# Mutating a minibinder against a Hexamita inflata EF hand protein

The target is an EF hand domain-containing protein from Hexamita inflata.

Target sequence: MDLVLPDLTKCKQVFSECAQDQGNLSGASLKTALQQFGYNFTVQEIERTINIYSVSKKSLNAKQFVNLIYICSNITVEDKYKMLFLLADTDCDGKISNNEFIQIMQRLGALMDEEGLSNLMQEVVDNNDGTMSYDCFTSLLEQILQ

Starting minibinder: KKKKKFGKYLRKFKDRGGDDFKETVQSIFSRLDKAKEKIRKKMKKSEDKDDSDEDRDKRKRGFPLALFFFLADILDDSRKKKKK

Predicted structure:
Amino acid sequence: MDLVLPDLTKCKQVFSECAQDQGNLSGASLKTALQQFGYNFTVQEIERTINIYSVSKKSLNAKQFVNLIYICSNITVEDKYKMLFLLADTDCDGKISNNEFIQIMQRLGALMDEEGLSNLMQEVVDNNDGTMSYDCFTSLLEQILQ
Amino acid sequence: KKKKKFGKYLRKFKDRGGDDFKETVQSIFSRLDKAKEKIRKKMKKSEDKDDSDEDRDKRKRGFPLALFFFLADILDDSRKKKKK
Repeated sequence: MDLVLPDLTKCKQVFSECAQDQGNLSGASLKTALQQFGYNFTVQEIERTINIYSVSKKSLNAKQFVNLIYICSNITVEDKYKMLFLLADTDCDGKISNNEFIQIMQRLGALMDEEGLSNLMQEVVDNNDGTMSYDCFTSLLEQILQ
Repeated sequence: KKKKKFGKYLRKFKDRGGDDFKETVQSIFSRLDKAKEKIRKKMKKSEDKDDSDEDRDKRKRGFPLALFFFLADILDDSRKKKKK
């Protein structure tokens, strides 16, 4: 089960070329930018995307665009654990940090405090920098839900 | 070494609302399954129209994203209720 990480160089280049003087991607420029990655959305889908990501409801910044590309490259209706992982991985690096784990677990209704969640995570982390892989995250959630 | 304490911390998690957590996640997954079928039916209804190839292609690429945004809304609504 492999995650496709966003090509940050391409994302930055496409963002800059499509946003130009506006600084952010909106309507037509967001549609054009997504087409550079092979995604051809309707106007309605573009508007819904902006509304989800943007408080102003007008445009996406570079970080939001990278996250959108990350989601589009990996999302599938068949794997709910992958959906949860993609929600948790706001840095789009394919790993779950301590803060990301605490936040997704709290959003799912965990009652354990932050120290307890951190301790639980530390017992299963599989990366030297203290982060969790997708497989590690999925395995932990499966054990919790037994 | 770390694996030795996993059982201890997992037990603490399960003792501190573990059944409630399980029920919450299972409810979310059930809601996702229902939304998946509702969105699929809407896309099938649109395909029954004489749609162009471009319109059909856009719907196929948008379906997983629509479901993902539904999940994000579910979790965000729960957070807003707790804040109030």

All structures and outcomes here come from computation rather than experiment.

## Round 1

Together, F13E and R16Y are predicted to diminish binding, so the starting design stays. In the binder's first helix, Phe13 rests against the target's Met105, Ala110, Met112, Leu117, Leu120 and Ile144. Glu13 makes no lasting contact, probably because a carboxylate suits this greasy surface poorly. In the following loop, Tyr16 meets target Met112 just as Arg16 does, making position 13 the likelier cause.

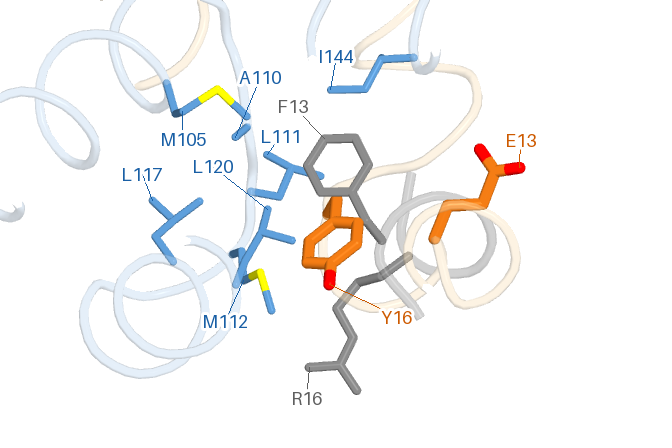
F13E and R16Y near target Met105, Met112, Leu120 and Ile144, with old side chains gray, new ones orange and target residues blue. Here and below, any dashes link polar atoms that lie close in one sampled model; only those that persist from model to model count as bonds in the text.

## Round 2

F21Y with F29H is predicted to diminish binding sharply, and both are dropped. In the binder's second helix, Phe21 fills a hydrophobic patch of target Met105, Leu108, Ala110, Ile144 and Leu145, while Phe29 lies against target Lys80, Tyr81 and Leu84. The pose shifts, leaving Tyr21 grazing Ile144 and His29 grazing Leu145. Both rings become more polar, and either could be responsible.

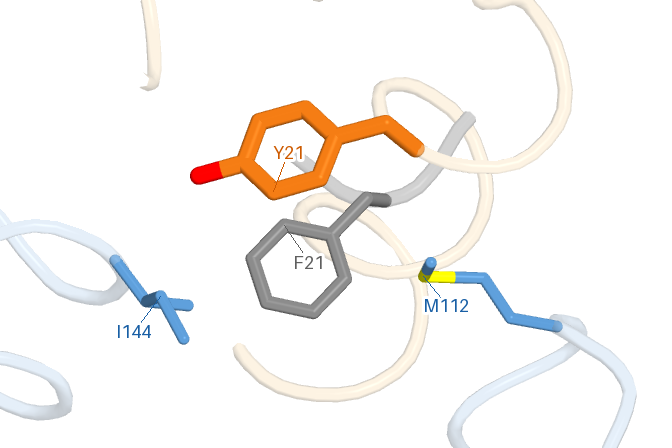
F21Y near target Met112 and Ile144, with the old binder laid onto the new pose.

## Round 3

R16E and K36R leave predicted binding about the same and are not kept. Glu16 only brushes target Leu111 and Met112. In the second helix, Lys36 forms a salt bridge with target Glu78, whereas Arg36 hydrogen-bonds to the backbone of target Val77 and sits near the like-charged Lys80. These gains and losses may cancel.

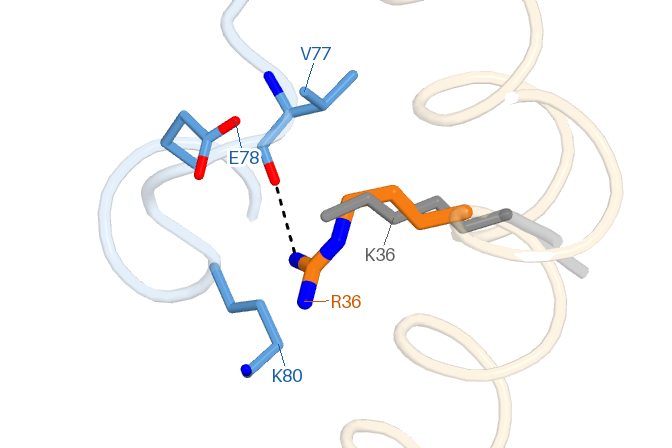
K36R beside target Val77, Glu78 and Lys80.

## Round 4

Y9L combined with F21L is predicted to diminish binding, and the pair is discarded. In the first helix, Leu9 keeps Tyr9's contacts with target Leu120 and Glu123 but trades Asn119 for Val124. Leu21 holds target Leu108 and Ile144 while losing Met105, Ala110 and Leu145. Leucine is hydrophobic, but seems too small to span the patch that Phe21 covers.

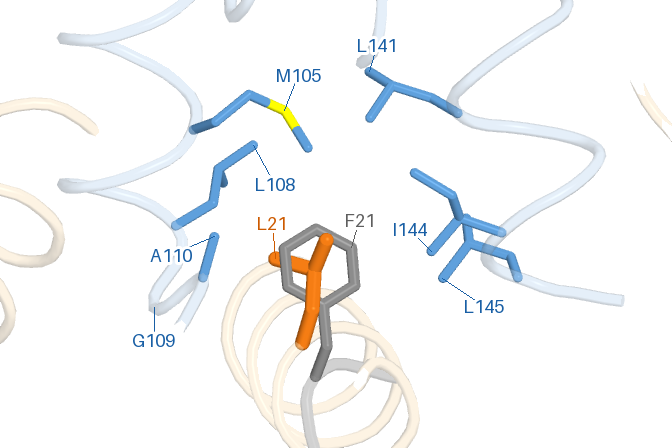
F21L among target Met105, Leu108, Ala110, Ile144 and Leu145.

## Round 5

With K36N and F63I, predicted binding is essentially unchanged, so neither carries forward. Asn36 stays against target Val77 but gives up the Glu78 salt bridge. In the third helix, Ile63 loses the contact Phe63 makes with that same valine. Neither lost interaction appears essential.

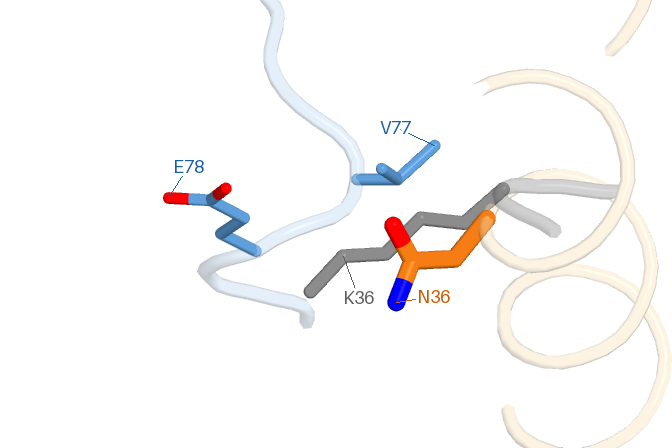
K36N near target Val77 and Glu78, with the old binder laid onto the new pose.

## Round 6

K2N and F6H make little difference to predicted binding and are set aside. Asn2, in the N-terminal loop, lets go of target Glu123. Phe6 lies against target Leu120, Glu123, Val124, Leu140 and Gln143, yet His6 merely skims Glu123. Rearrangement may compensate: binder Lys8 and Tyr9 gain backbone hydrogen bonds to Glu123, and binder Leu10 reaches Leu120.

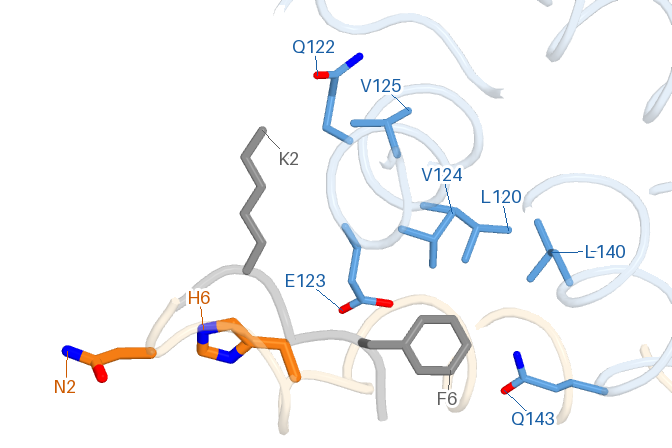
F6H and K2N near target Leu120, Glu123, Val124, Leu140 and Gln143.

## Round 7

Predicted binding holds roughly steady with K58R and F68D, which are not retained. Both sit in the third helix, where Phe68 nestles against target Ile71, Ile75, Leu86 and Leu87. The pose shifts, and Asp68 instead forms a salt bridge with target Arg48. Arg58 forms another with target Glu45, where Lys58 has no stable partner. The new charge pairs may offset the lost hydrophobic contacts.

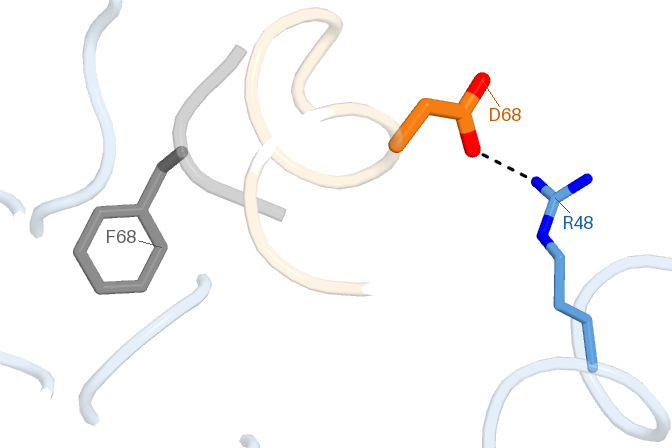
F68D beside target Arg48, with the old binder laid onto the new pose.

## Round 8

F21W plus D76K has no clear effect on predicted binding, and the starting design remains. Trp21 covers most of the Phe21 patch, loses target Leu145, adds Gly109 and Leu141, and hydrogen-bonds to the backbone of Met105 and Leu108. The site evidently accommodates a larger ring, whose NH can find partners. In the third helix, Lys76 has only glancing contact with target Arg107, like Asp76.

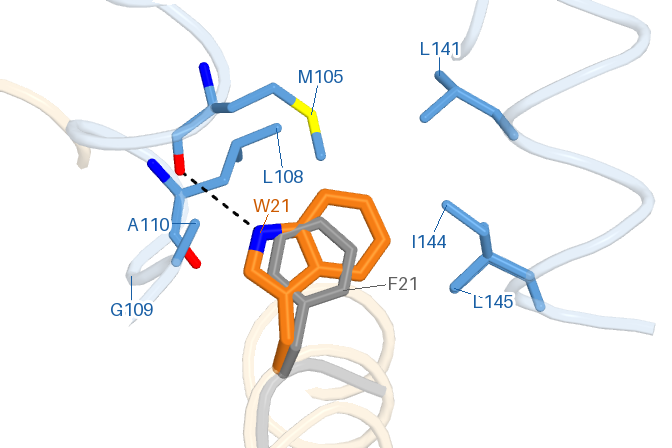
F21W among target Met105, Leu108, Gly109, Ala110, Leu141 and Ile144.

## Round 9

F21Y and L71F are predicted to diminish binding greatly, and neither is kept. In the third helix, Phe71 preserves Leu71's contacts with target Met83, Leu84 and Leu87. Tyr21, however, retains only target Ile144. This echoes round 2 with a different companion mutation, suggesting that the tyrosine hydroxyl, unlike the tryptophan NH, is poorly accommodated here.

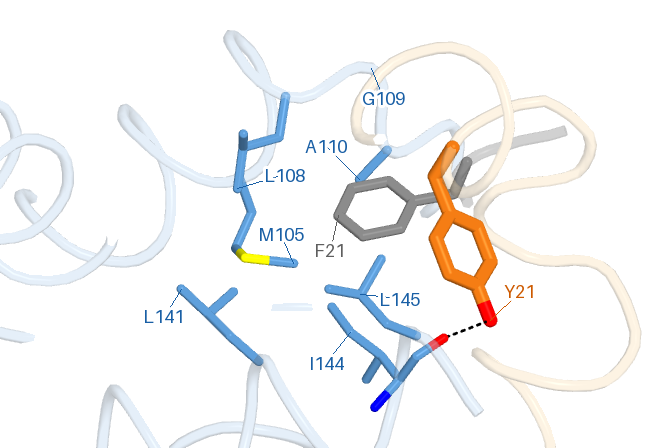
F21Y near target Met105, Leu108, Ala110, Ile144 and Leu145.

## Round 10

The pair K5P and K22F is predicted to diminish binding and is left behind. In the N-terminal loop, Pro5 loses Lys5's contact and backbone hydrogen bond with target Glu123. In the second helix, Lys22 lies along target Leu145 and hydrogen-bonds to its backbone, which a phenyl ring cannot do; Phe22 just brushes Ile144 and Leu145. The Lys5 contacts also vanish harmlessly in rounds 6 and 8, which tentatively points to position 22.

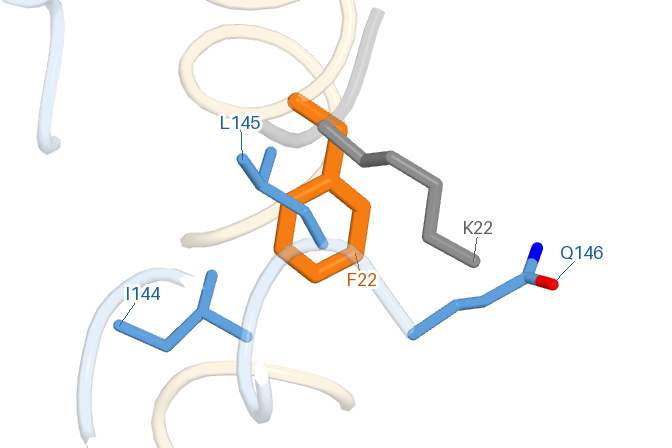
K22F beside target Ile144, Leu145 and Gln146.

## Round 11

P64A with K82R is predicted to boost binding, giving a new best design so far. In the third helix, Ala64 keeps Pro64's contact with target Ile75 and trades Val77 for Thr76, while binder Leu65 also reaches Ile75. Alanine restores a backbone NH and may let the helix settle better. In the C-terminal loop, Arg82 meets target Gly109, whereas Lys82 has no regular contact. Either mutation could supply the gain.

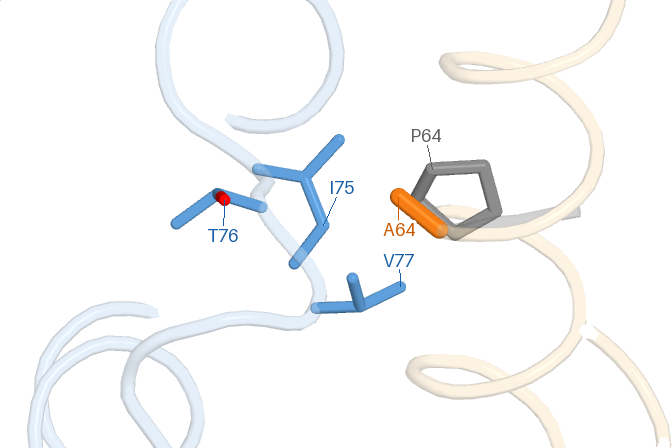
P64A beside target Ile75, Thr76 and Val77.

## Round 12

Added to the best design so far, Y9L and R31E are predicted to diminish binding and are dropped. Leu9 touches target Asn119 and Leu120 but loses Glu123, and the backbone hydrogen bonds from binder Lys5 and Phe6 to Glu123 disappear, although Lys5 gains a salt bridge there. Position 31, in the second helix, stays off the target before and after. With round 4, this suggests a preference for tyrosine's broad ring, though the charge reversal could matter indirectly.

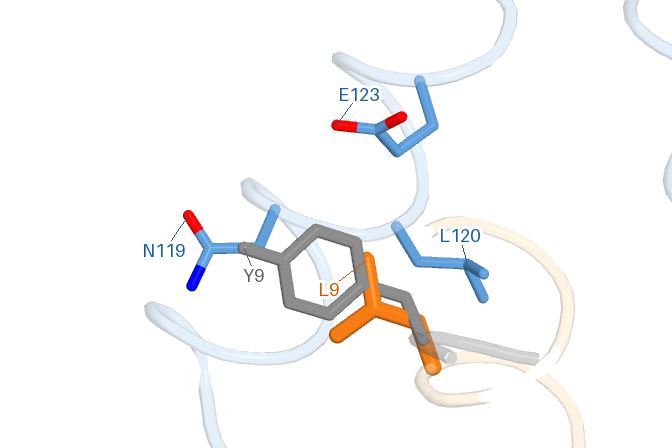
Y9L near target Asn119, Leu120 and Glu123.

## Round 13

K2P and F21L are together predicted to diminish binding, so the round 11 design stands. Pro2 gives up only a faint contact with target Glu123. Leu21 again reaches just target Leu108 and Ile144, abandoning Met105, Gly109 and Ala110. An underfilled patch is the more plausible explanation.

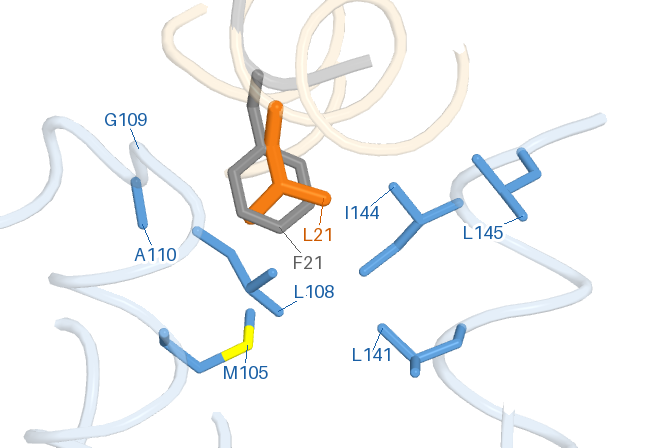
F21L near target Met105, Leu108, Gly109, Ala110 and Ile144.

## Round 14

K58N and G62A, both in the third helix, are predicted to boost binding and join the best design so far. Asn58 lightly touches target Gly38 as well as Asn40, which Lys58 already skims. Ala62, like Gly62, only grazes target Glu45, and binder Lys36 regains the Glu78 salt bridge it lost in round 11. These small changes hardly explain the result. Alanine may stabilize the helix better than glycine, but its effect is not isolated.

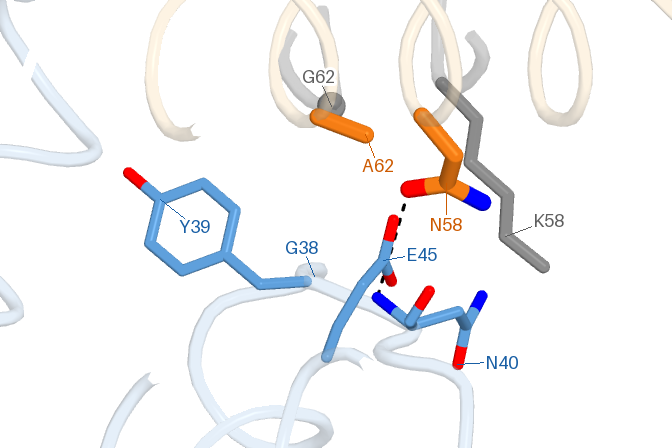
K58N and G62A near target Gly38, Tyr39, Asn40 and Glu45.

## Round 15

R16N with Q26D leaves predicted binding much as it is, and neither is adopted. Asn16 keeps Arg16's light contacts with target Leu111 and Met112 but loses Asp113. In the second helix, Asp26 drops the slight contact Gln26 has with target Leu145. Both positions seem peripheral.

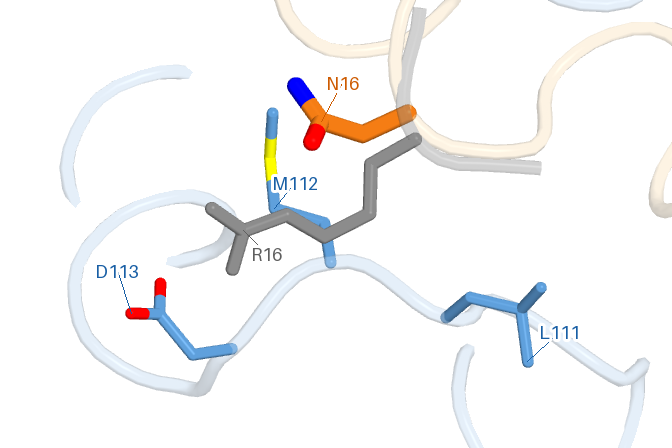
R16N near target Leu111, Met112 and Asp113.

## Round 16

K1W and F21I are predicted to diminish binding and are not kept. At the N-terminus, Lys1 skims target Glu123, Val125 and Asp126, whereas Trp1 lies against Asp126, Asp135, Cys136 and Ser139; binder Lys3 and Lys5 lose Glu123. Ile21 keeps every Phe21 partner except target Leu145. A branched side chain may fit less snugly than a flat ring, but the rearranged terminus could also contribute.

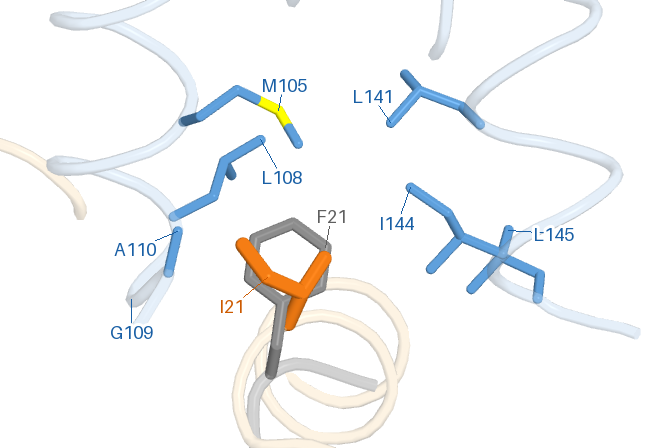
F21I among target Met105, Leu108, Gly109, Ala110, Ile144 and Leu145.

## The final design

The best design overall comes from round 14 and carries K58N, G62A, P64A and K82R. It is predicted to bind better than the start, with a confidently modelled interface.

Final sequence: KKKKKFGKYLRKFKDRGGDDFKETVQSIFSRLDKAKEKIRKKMKKSEDKDDSDEDRDNRKRAFALALFFFLADILDDSRKKRKK

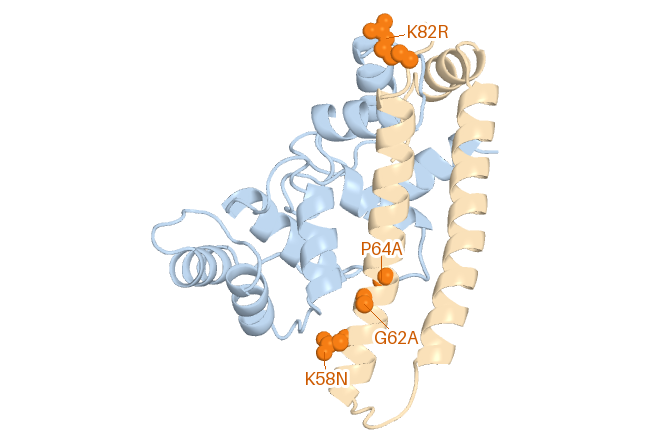
The whole final complex, with the target pale blue, the binder pale orange and side chains that differ from the start as orange spheres.

## What this target wants from a binder

The predictions favor aromatic coverage of the target's hydrophobic surface around Met105, Leu108, Ala110, Leu120 and Ile144. Binder position 21 gives the clearest signal: phenylalanine suits it and tryptophan is tolerated, while designs with leucine or isoleucine fall back and those with tyrosine fall furthest. They also favor keeping Phe13 and Tyr9 and, less certainly, Phe29 and the hydrogen-bonding Lys22. Since every mutation comes in a pair, these assignments are inferences.

The binder's third helix lays Leu67, Phe68, Phe69 and Leu71 against further, largely hydrophobic target surface, though Asp68 alongside Arg58 is tolerated in a shifted pose. The predicted gains come with alanine replacing glycine and proline at 62 and 64, accompanied by Asn58 and Arg82. Positions 6, 16, 26, 36, 63 and 76 appear forgiving. What the predictions chiefly disfavor is charge at binder position 13, a hydroxyl at 21, and smaller aliphatic side chains replacing the rings at 9 and 21.